The target is a gluconate 2-dehydrogenase subunit 3 family protein from Planctomycetia.

Target sequence: MDSTSTESFFCPNMSELTTPIDAYKAIIDQLVDEVRGFGHAGHVVEHSLFSKAPAHRRFNEFIQTLPPENRTLLSEMIQEERDGAIHDVLAALTWWLTSQDVGLTFRGEAMPIEFSGMGLHGDYVGRRDGWDWPTDGQDQG

Starting minibinder sequence: MKKEMLERTIRVNLGMIRYLGVEVSKELVEALYEIIDRYGDSDPRKAMRLINKVSKEYYERNR

Structure prediction before any mutation:
Amino acid sequence: MDSTSTESFFCPNMSELTTPIDAYKAIIDQLVDEVRGFGHAGHVVEHSLFSKAPAHRRFNEFIQTLPPENRTLLSEMIQEERDGAIHDVLAALTWWLTSQDVGLTFRGEAMPIEFSGMGLHGDYVGRRDGWDWPTDGQDQG
Amino acid sequence: MKKEMLERTIRVNLGMIRYLGVEVSKELVEALYEIIDRYGDSDPRKAMRLINKVSKEYYERNR
């Protein structure tokens, strides 16, 4: 059986993580790049629906009454509150992780959640806003 | 990151301090909002770091 690949032998995919700091960055970036977009904001503009769930029929009926510019505004409001909820959960979790002898590990090693000084929530918002990760040389600017 | 997210951070930090059993002083609240006034537009990254640091130091001093 031939198991050849261009990056054969030992060349993990870009998504394979090897250090706790890289794992931390990947977690935050997944929240920004994927999880924040899992909500219903896009559906409002793209499909004129909140969701297809029967429980959301009243929301969908309301959305159907809106002109397109108001659907856009509603979509923005939905996304903004979703981002706020993610931020608040991360801020509260940061308190637990830094003040209550609770921690996160990657493969048994402590995850350096304080390396930026921003907390999980600050890193989330910064990455959402396009800020670069600090370099190892303490990019404080 | 606009002042709204900095304000949300303040609200969560004050809520956590209270949840952990420490009374929030008027002086702390004023200091945190002053950070937004001073740095919120010009250096929001610094504002966030300072909001978190000041909140945490207050908690550690008063727990």

All structures and binding changes here come from a structure prediction model, not from measurement.

What happens when the starting binder takes Arg8Ile, Asn13Leu and Ile17Met together in its first helix?

Prediction: Computed binding goes down sharply. Binder Arg8 originally forms salt bridges with target Glu81 and Asp88 and a hydrogen bond to the Gly84 backbone. Binder Asn13 hydrogen-bonds to target Trp95, which binder Ile17 also touches. The nonpolar replacements cannot make those polar bonds, but the variant cannot be placed reliably on the target, so its contacts are unknown. The starting sequence remains the working design.

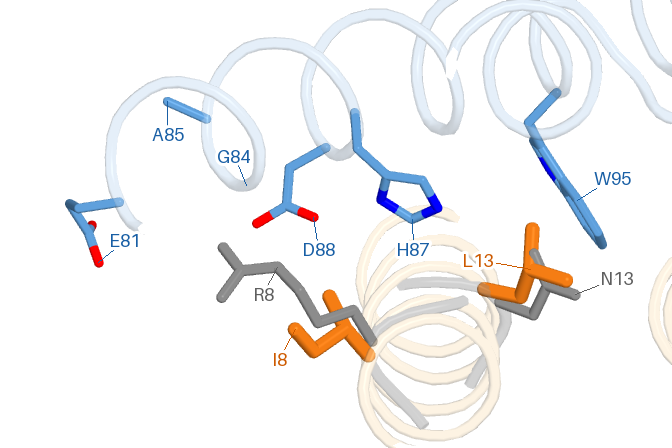
Arg8Ile and Asn13Leu, with old side chains in gray, new ones in orange, and target residues including Glu81, Asp88 and Trp95 in blue. Here and below, any dashes link polar atoms that lie close in one sampled model; a bond that most other predictions lack is treated as absent in the text.

How does Ser55Leu, in the binder's third helix, fare?

Prediction: It is disfavored by the calculation and is not kept. Serine sits against target Trp95, whereas leucine only grazes that ring, and neighboring binder Lys56 loses its hydrogen bond to the target's Thr98 backbone. Although other contacts form nearby, the larger side chain seems to fit this spot poorly.

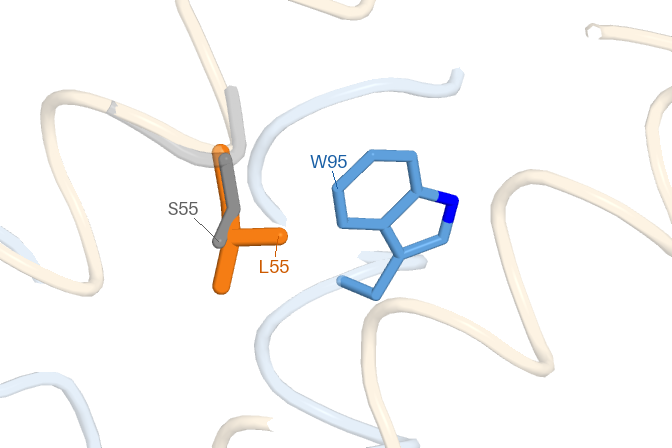
Ser55Leu beside target Trp95.

What does Ile17Phe do in the first helix?

Prediction: Computed binding holds about level, and Ile17 stays. Both side chains lie against target Trp95. With phenylalanine, binder Asn13 loses its hydrogen bond to Trp95, binder Met16 shifts from target Ala92 to Trp96, and hydrogen bonds appear elsewhere. These gains and losses may cancel.

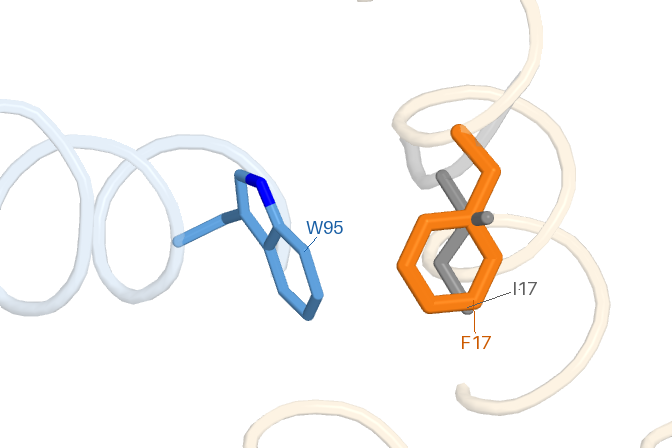
Ile17Phe beside target Trp95.

What if Ile17Phe comes with Arg45Asn and Tyr59Met in the third helix?

Prediction: The predicted effect is roughly neutral, leaving the working design unchanged. Binder Phe17 and Met59 both touch target Trp95, though the tyrosine's hydrogen bond to target Gln100 is gone. Binder Asn45 retains the contact with target Met118 but not Trp131, which also parts from binder Met1 and Pro44. Those contacts appear dispensable here, or are offset by new ones at binder Met5 and Asn52.

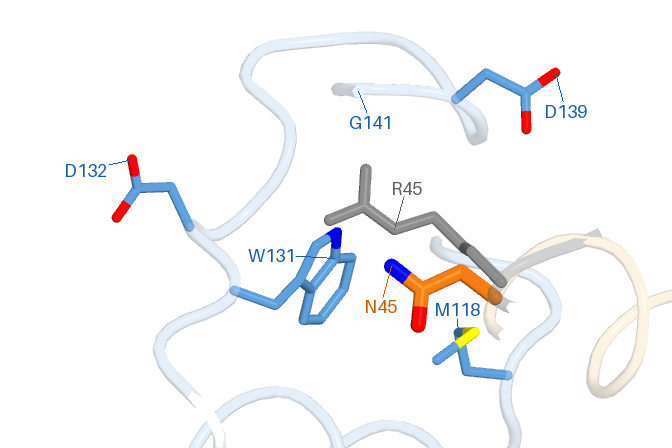
Arg45Asn with target Met118, Trp131 and Asp132.

How does the calculation treat Arg49Leu in the third helix?

Prediction: It shows no real preference, so arginine stays. Leucine gives up a hydrogen bond to the backbone of target Ser116 while still resting against Gly117 and Met118, which suggests that this bond contributes little.

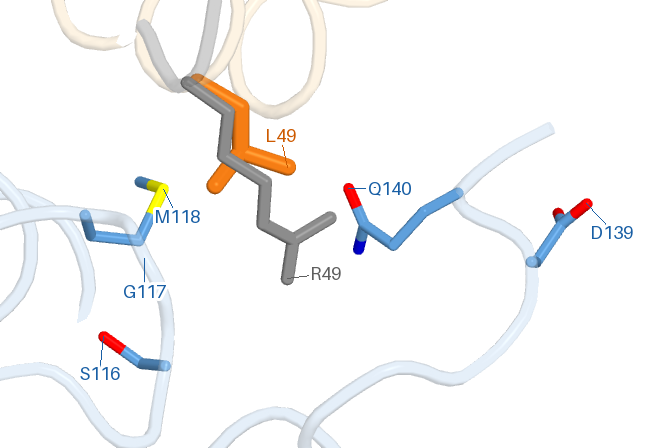
Arg49Leu with target Ser116, Gly117 and Met118.

What follows from combining Arg8His, Thr9Gly and Met48Thr?

Prediction: The predicted effect is strongly negative, and the design is dropped. In the first helix, His8 offers a hydrogen bond to target Asp88 in place of arginine's salt bridges, while Gly9 loses threonine's hydrogen bond to target His87 and its contact with His121. In the third helix, Thr48 reaches target Met118 but no longer His121 or Gly122. Every replacement is shorter, and glycine can also destabilize a helix, so any of them could contribute.

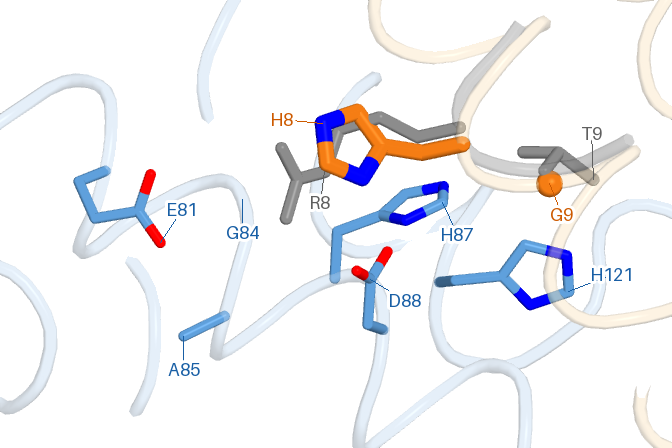
Arg8His and Thr9Gly with target Glu81, His87, Asp88 and His121.

What is the effect of Leu20Lys in the first helix?

Prediction: Computed binding goes down, so leucine stays. Leu20 nestles against target Trp95 and Gln100, whereas lysine only brushes Gln100, and binder Ser55 loses touch with Trp95 too. A flexible, charged side chain is probably a poorer cover for this aromatic patch.

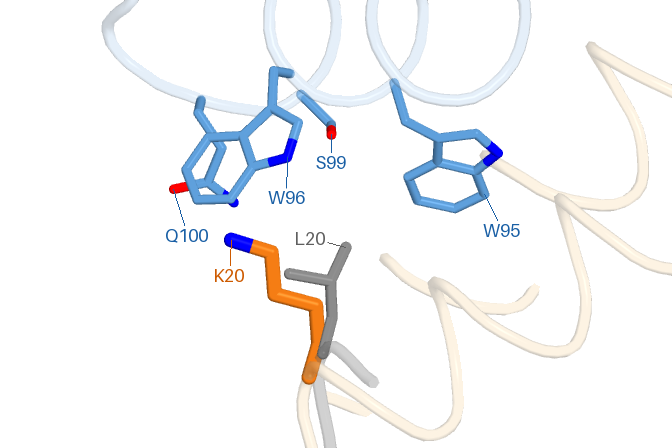
Leu20Lys with target Trp95, Trp96, Ser99 and Gln100.

How does a design with Lys56Gln in the third helix compare?

Prediction: Computed binding is essentially unchanged, and the substitution is not adopted. Lysine lies along target Trp95, Thr98 and Ser99 and hydrogen-bonds to Thr98, while glutamine keeps only the Trp95 contact. Binder Tyr59 picks up target Ser99, which may compensate, or the bonds to Thr98 may simply matter little.

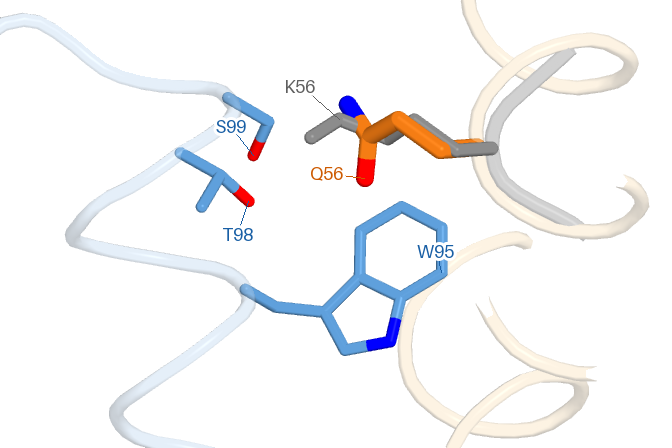
Lys56Gln with target Trp95, Thr98 and Ser99.

What do Thr9Ser, Leu20Arg and Arg49Tyr do together?

Prediction: The calculation disfavors them, and none is carried forward. Binder Ser9 loses the hydrogen bond to target His87 and only skims His121. Arg20 keeps target Trp95 but loses Gln100, and Tyr49 touches only target Gly117. The earlier lysine result makes a charge at position 20 a plausible culprit, but this design cannot separate the three effects.

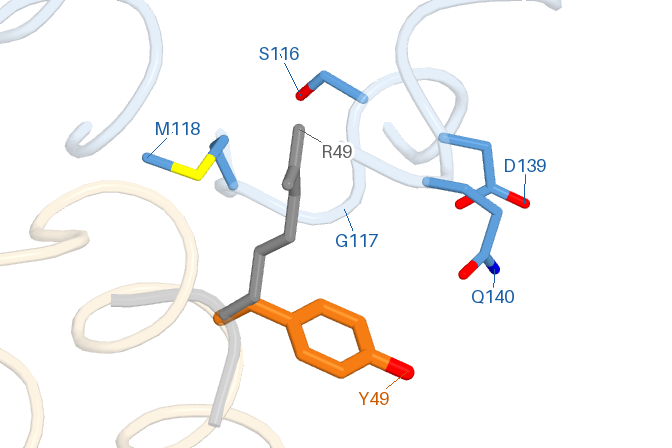
Arg49Tyr with target Ser116, Gly117 and Met118.

What happens with Leu20Phe in the first helix?

Prediction: Computed binding goes up, and this becomes the working design. Phenylalanine keeps leucine's contacts with target Trp95 and Gln100 and also reaches Trp96. Its broad, uncharged ring likely covers the neighboring tryptophans more fully than leucine can. Because the substitution comes alone, the predicted gain can be assigned to it.

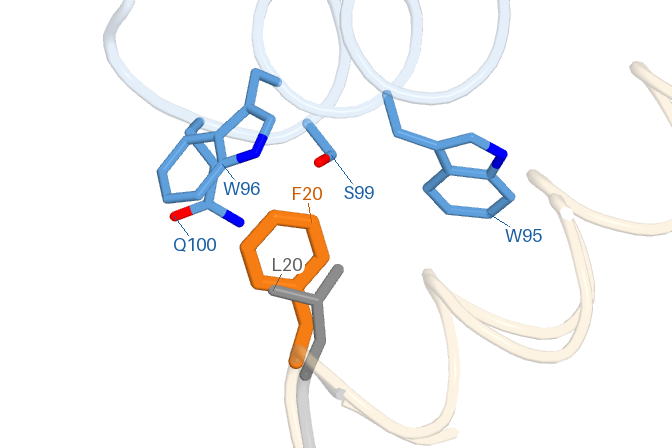
Leu20Phe with target Trp95, Trp96, Ser99 and Gln100.

With Phe20 in place, how do Arg8Trp, Asn13Tyr and Arg45Gln fare?

Prediction: Their predicted effect is negative, so the working design stands. Binder Trp8 lies against target Gly84 and His87 but cannot form the salt bridges to Glu81 and Asp88. Tyr13 spreads over target Ala91, Trp95 and His121 without asparagine's hydrogen bond, and Gln45 retains target Met118 and Trp131. Binder Tyr19 and Pro44 also lose their respective contacts with target Trp96 and Trp131. Added aromatic bulk apparently does not repay these losses.

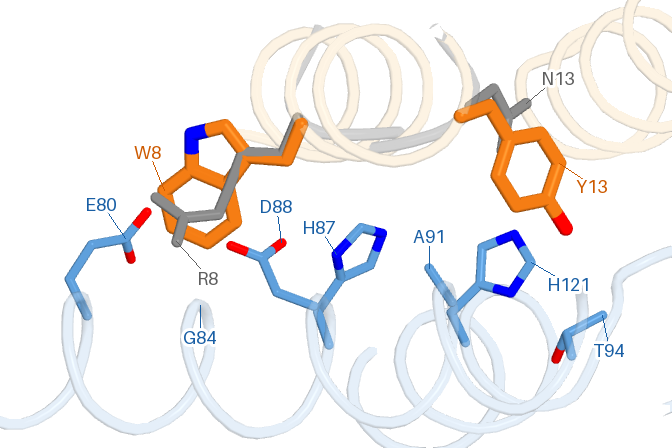
Arg8Trp and Asn13Tyr with target Gly84, His87, Asp88, Ala91 and His121.

What does Asp37Ala do in the binder's second helix?

Prediction: Computed binding hardly moves, and Asp37 is retained. Neither side chain makes a lasting contact with the target, which fits a position outside the interface.

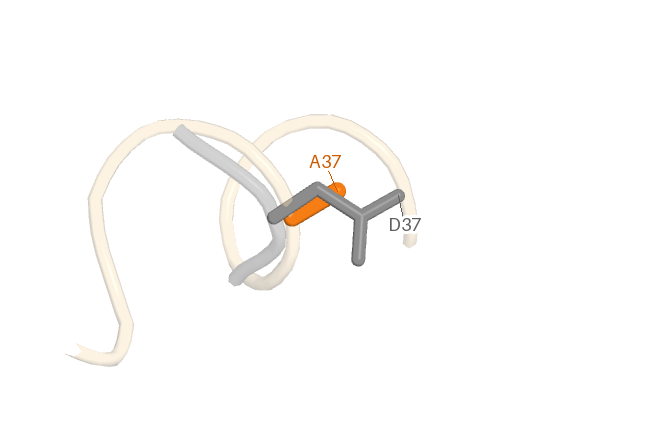
Asp37Ala, with no target residue near enough to be drawn.

What comes of Glu4Lys and Phe20Ile in the first helix, with Pro44Arg in the third?

Prediction: Computed binding goes down steeply, and all three are discarded. Binder Lys4 turns a like-charge pairing with target Glu80 into a salt bridge, and Arg44 touches target Trp131 as proline does. Ile20, however, loses the ring's hold on target Trp95, Trp96 and Gln100, and binder Tyr19 slips off Trp96. Uncovering this patch is a likely cause, though the substitutions are not tested separately. A new salt bridge does not guarantee a predicted gain.

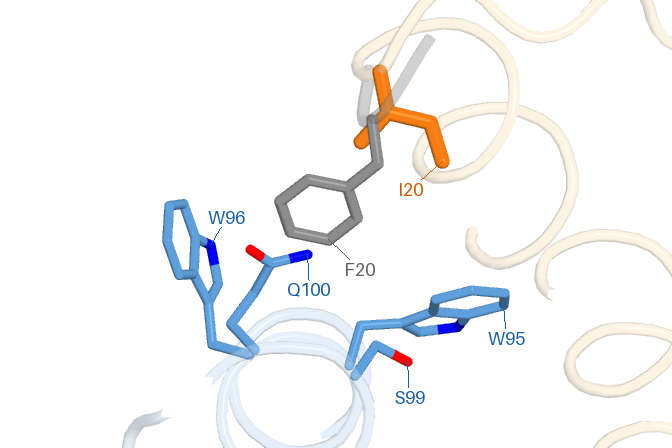
Phe20Ile with target Trp95, Trp96, Ser99 and Gln100.

How does Arg49Leu behave now that the binder carries Phe20?

Prediction: The predicted effect is again neutral, and leucine is not taken up. In this working design Arg49 already lacks the hydrogen bond to target Ser116, and leucine reproduces its contacts with Gly117 and Met118.

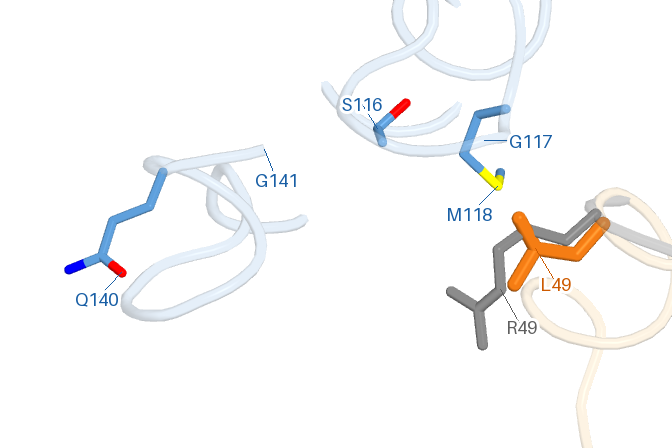
Arg49Leu with target Ser116, Gly117, Met118 and Gln140.

And what about Arg49Lys at the same position?

Prediction: It is neither favored nor disfavored by the calculation, so Arg49 remains. Lysine preserves the positive charge and the contact with target Met118 but loses Gly117. Together with the leucine results, this suggests that charge matters little here.

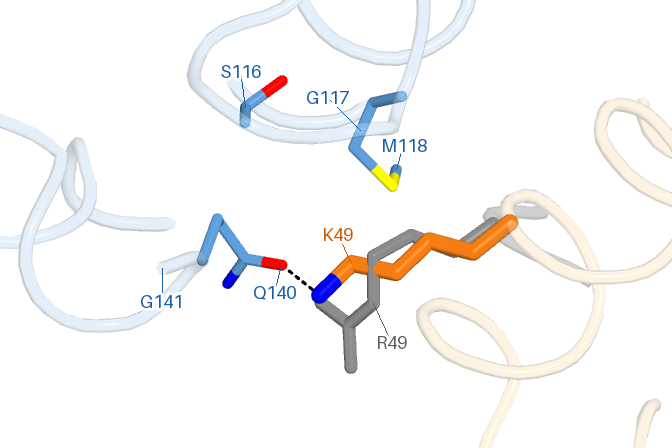
Arg49Lys with target Ser116, Gly117 and Met118.

What happens when Glu4Tyr and Met5Asp in the first helix accompany Arg49Gln?

Prediction: The predicted effect is positive, and all three enter the working design. Binder Tyr4 makes only glancing contact with target Glu80 but removes the negative charge beside it. Asp5 gives up methionine's contact with target His87, keeps Val125 and gains a salt bridge to Arg128, although it sits near the like-charged Asp129. Gln49 touches target Gly117 and Met118 and restores the hydrogen bond to the Ser116 backbone. Better charge matching may explain the gain, but no single substitution can be credited.

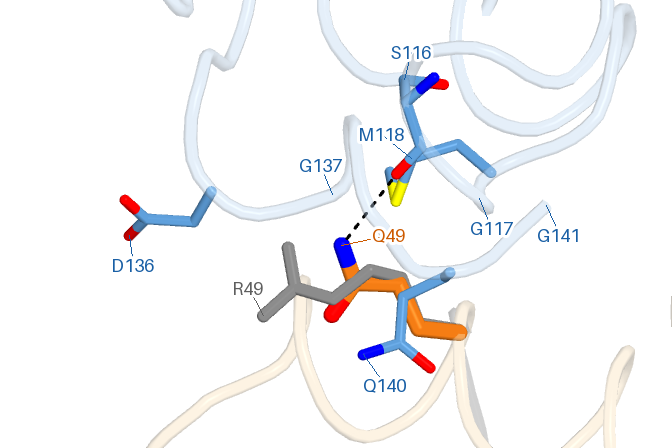
Arg49Gln with target Ser116, Gly117 and Met118.

What does Ile17Leu do to this working design?

Prediction: Computed binding stays about where it is, and isoleucine is kept. Leucine meets target Trp95 just as isoleucine does, while binder Val12 loses its contact with target Ala92. As with phenylalanine, position 17 seems to accept a different hydrophobic shape.

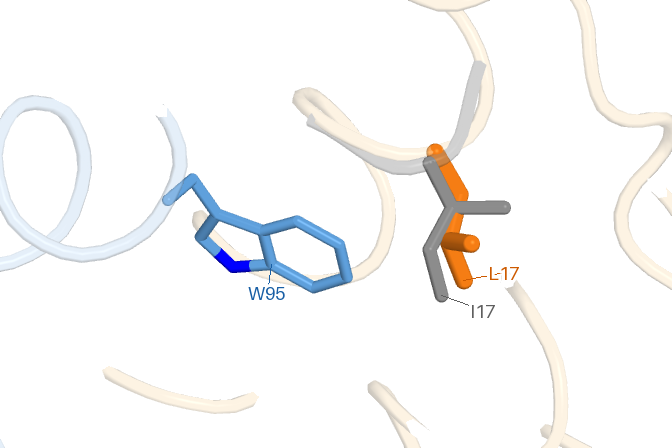
Ile17Leu beside target Trp95.

The best design overall carries Glu4Tyr, Met5Asp, Leu20Phe and Arg49Gln. Its computed binding is far above that of the starting binder, and its interface is modelled with confidence.

Final sequence: MKKYDLERTIRVNLGMIRYFGVEVSKELVEALYEIIDRYGDSDPRKAMQLINKVSKEYYERNR

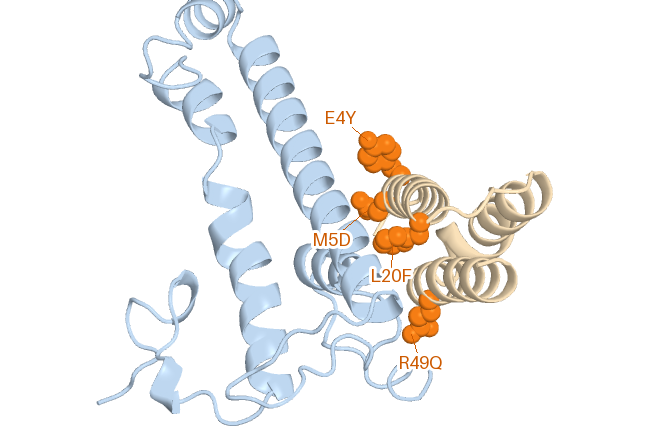
The final complex, with the target in pale blue, the binder in pale orange and the side chains that differ from the start as orange spheres.

The predictions favor a binder that covers target Trp95 and Trp96 with nonpolar side chains. The clearest case is binder position 20, where phenylalanine is preferred to leucine, lysine is disfavored, and arginine and isoleucine appear only in disfavored combinations. Binder Met16, Tyr19, Tyr59 and a hydrophobic residue at 17 line the same patch, while position 55 does better with small serine than with leucine.

The favored designs also keep binder Arg8 against target Glu81 and Asp88, Thr9 bonded to target His87, Asn13 bonded to target Trp95, and the long Met48 against target Met118 and His121. Every design that replaces any of these lowers computed binding, although none is changed alone. The calculation further favors, as a set, an uncharged residue at binder position 4 near target Glu80, an acidic one at 5 near target Arg128, and glutamine at 49.

Binder positions 37, 49 and 56 tolerate the single substitutions tried, and 45 and 59 tolerate a combined change. What the predictions argue against is uncovering target Trp95 and Trp96, placing a positive charge at binder position 20, or trading the first helix's matched polar contacts for hydrophobic bulk.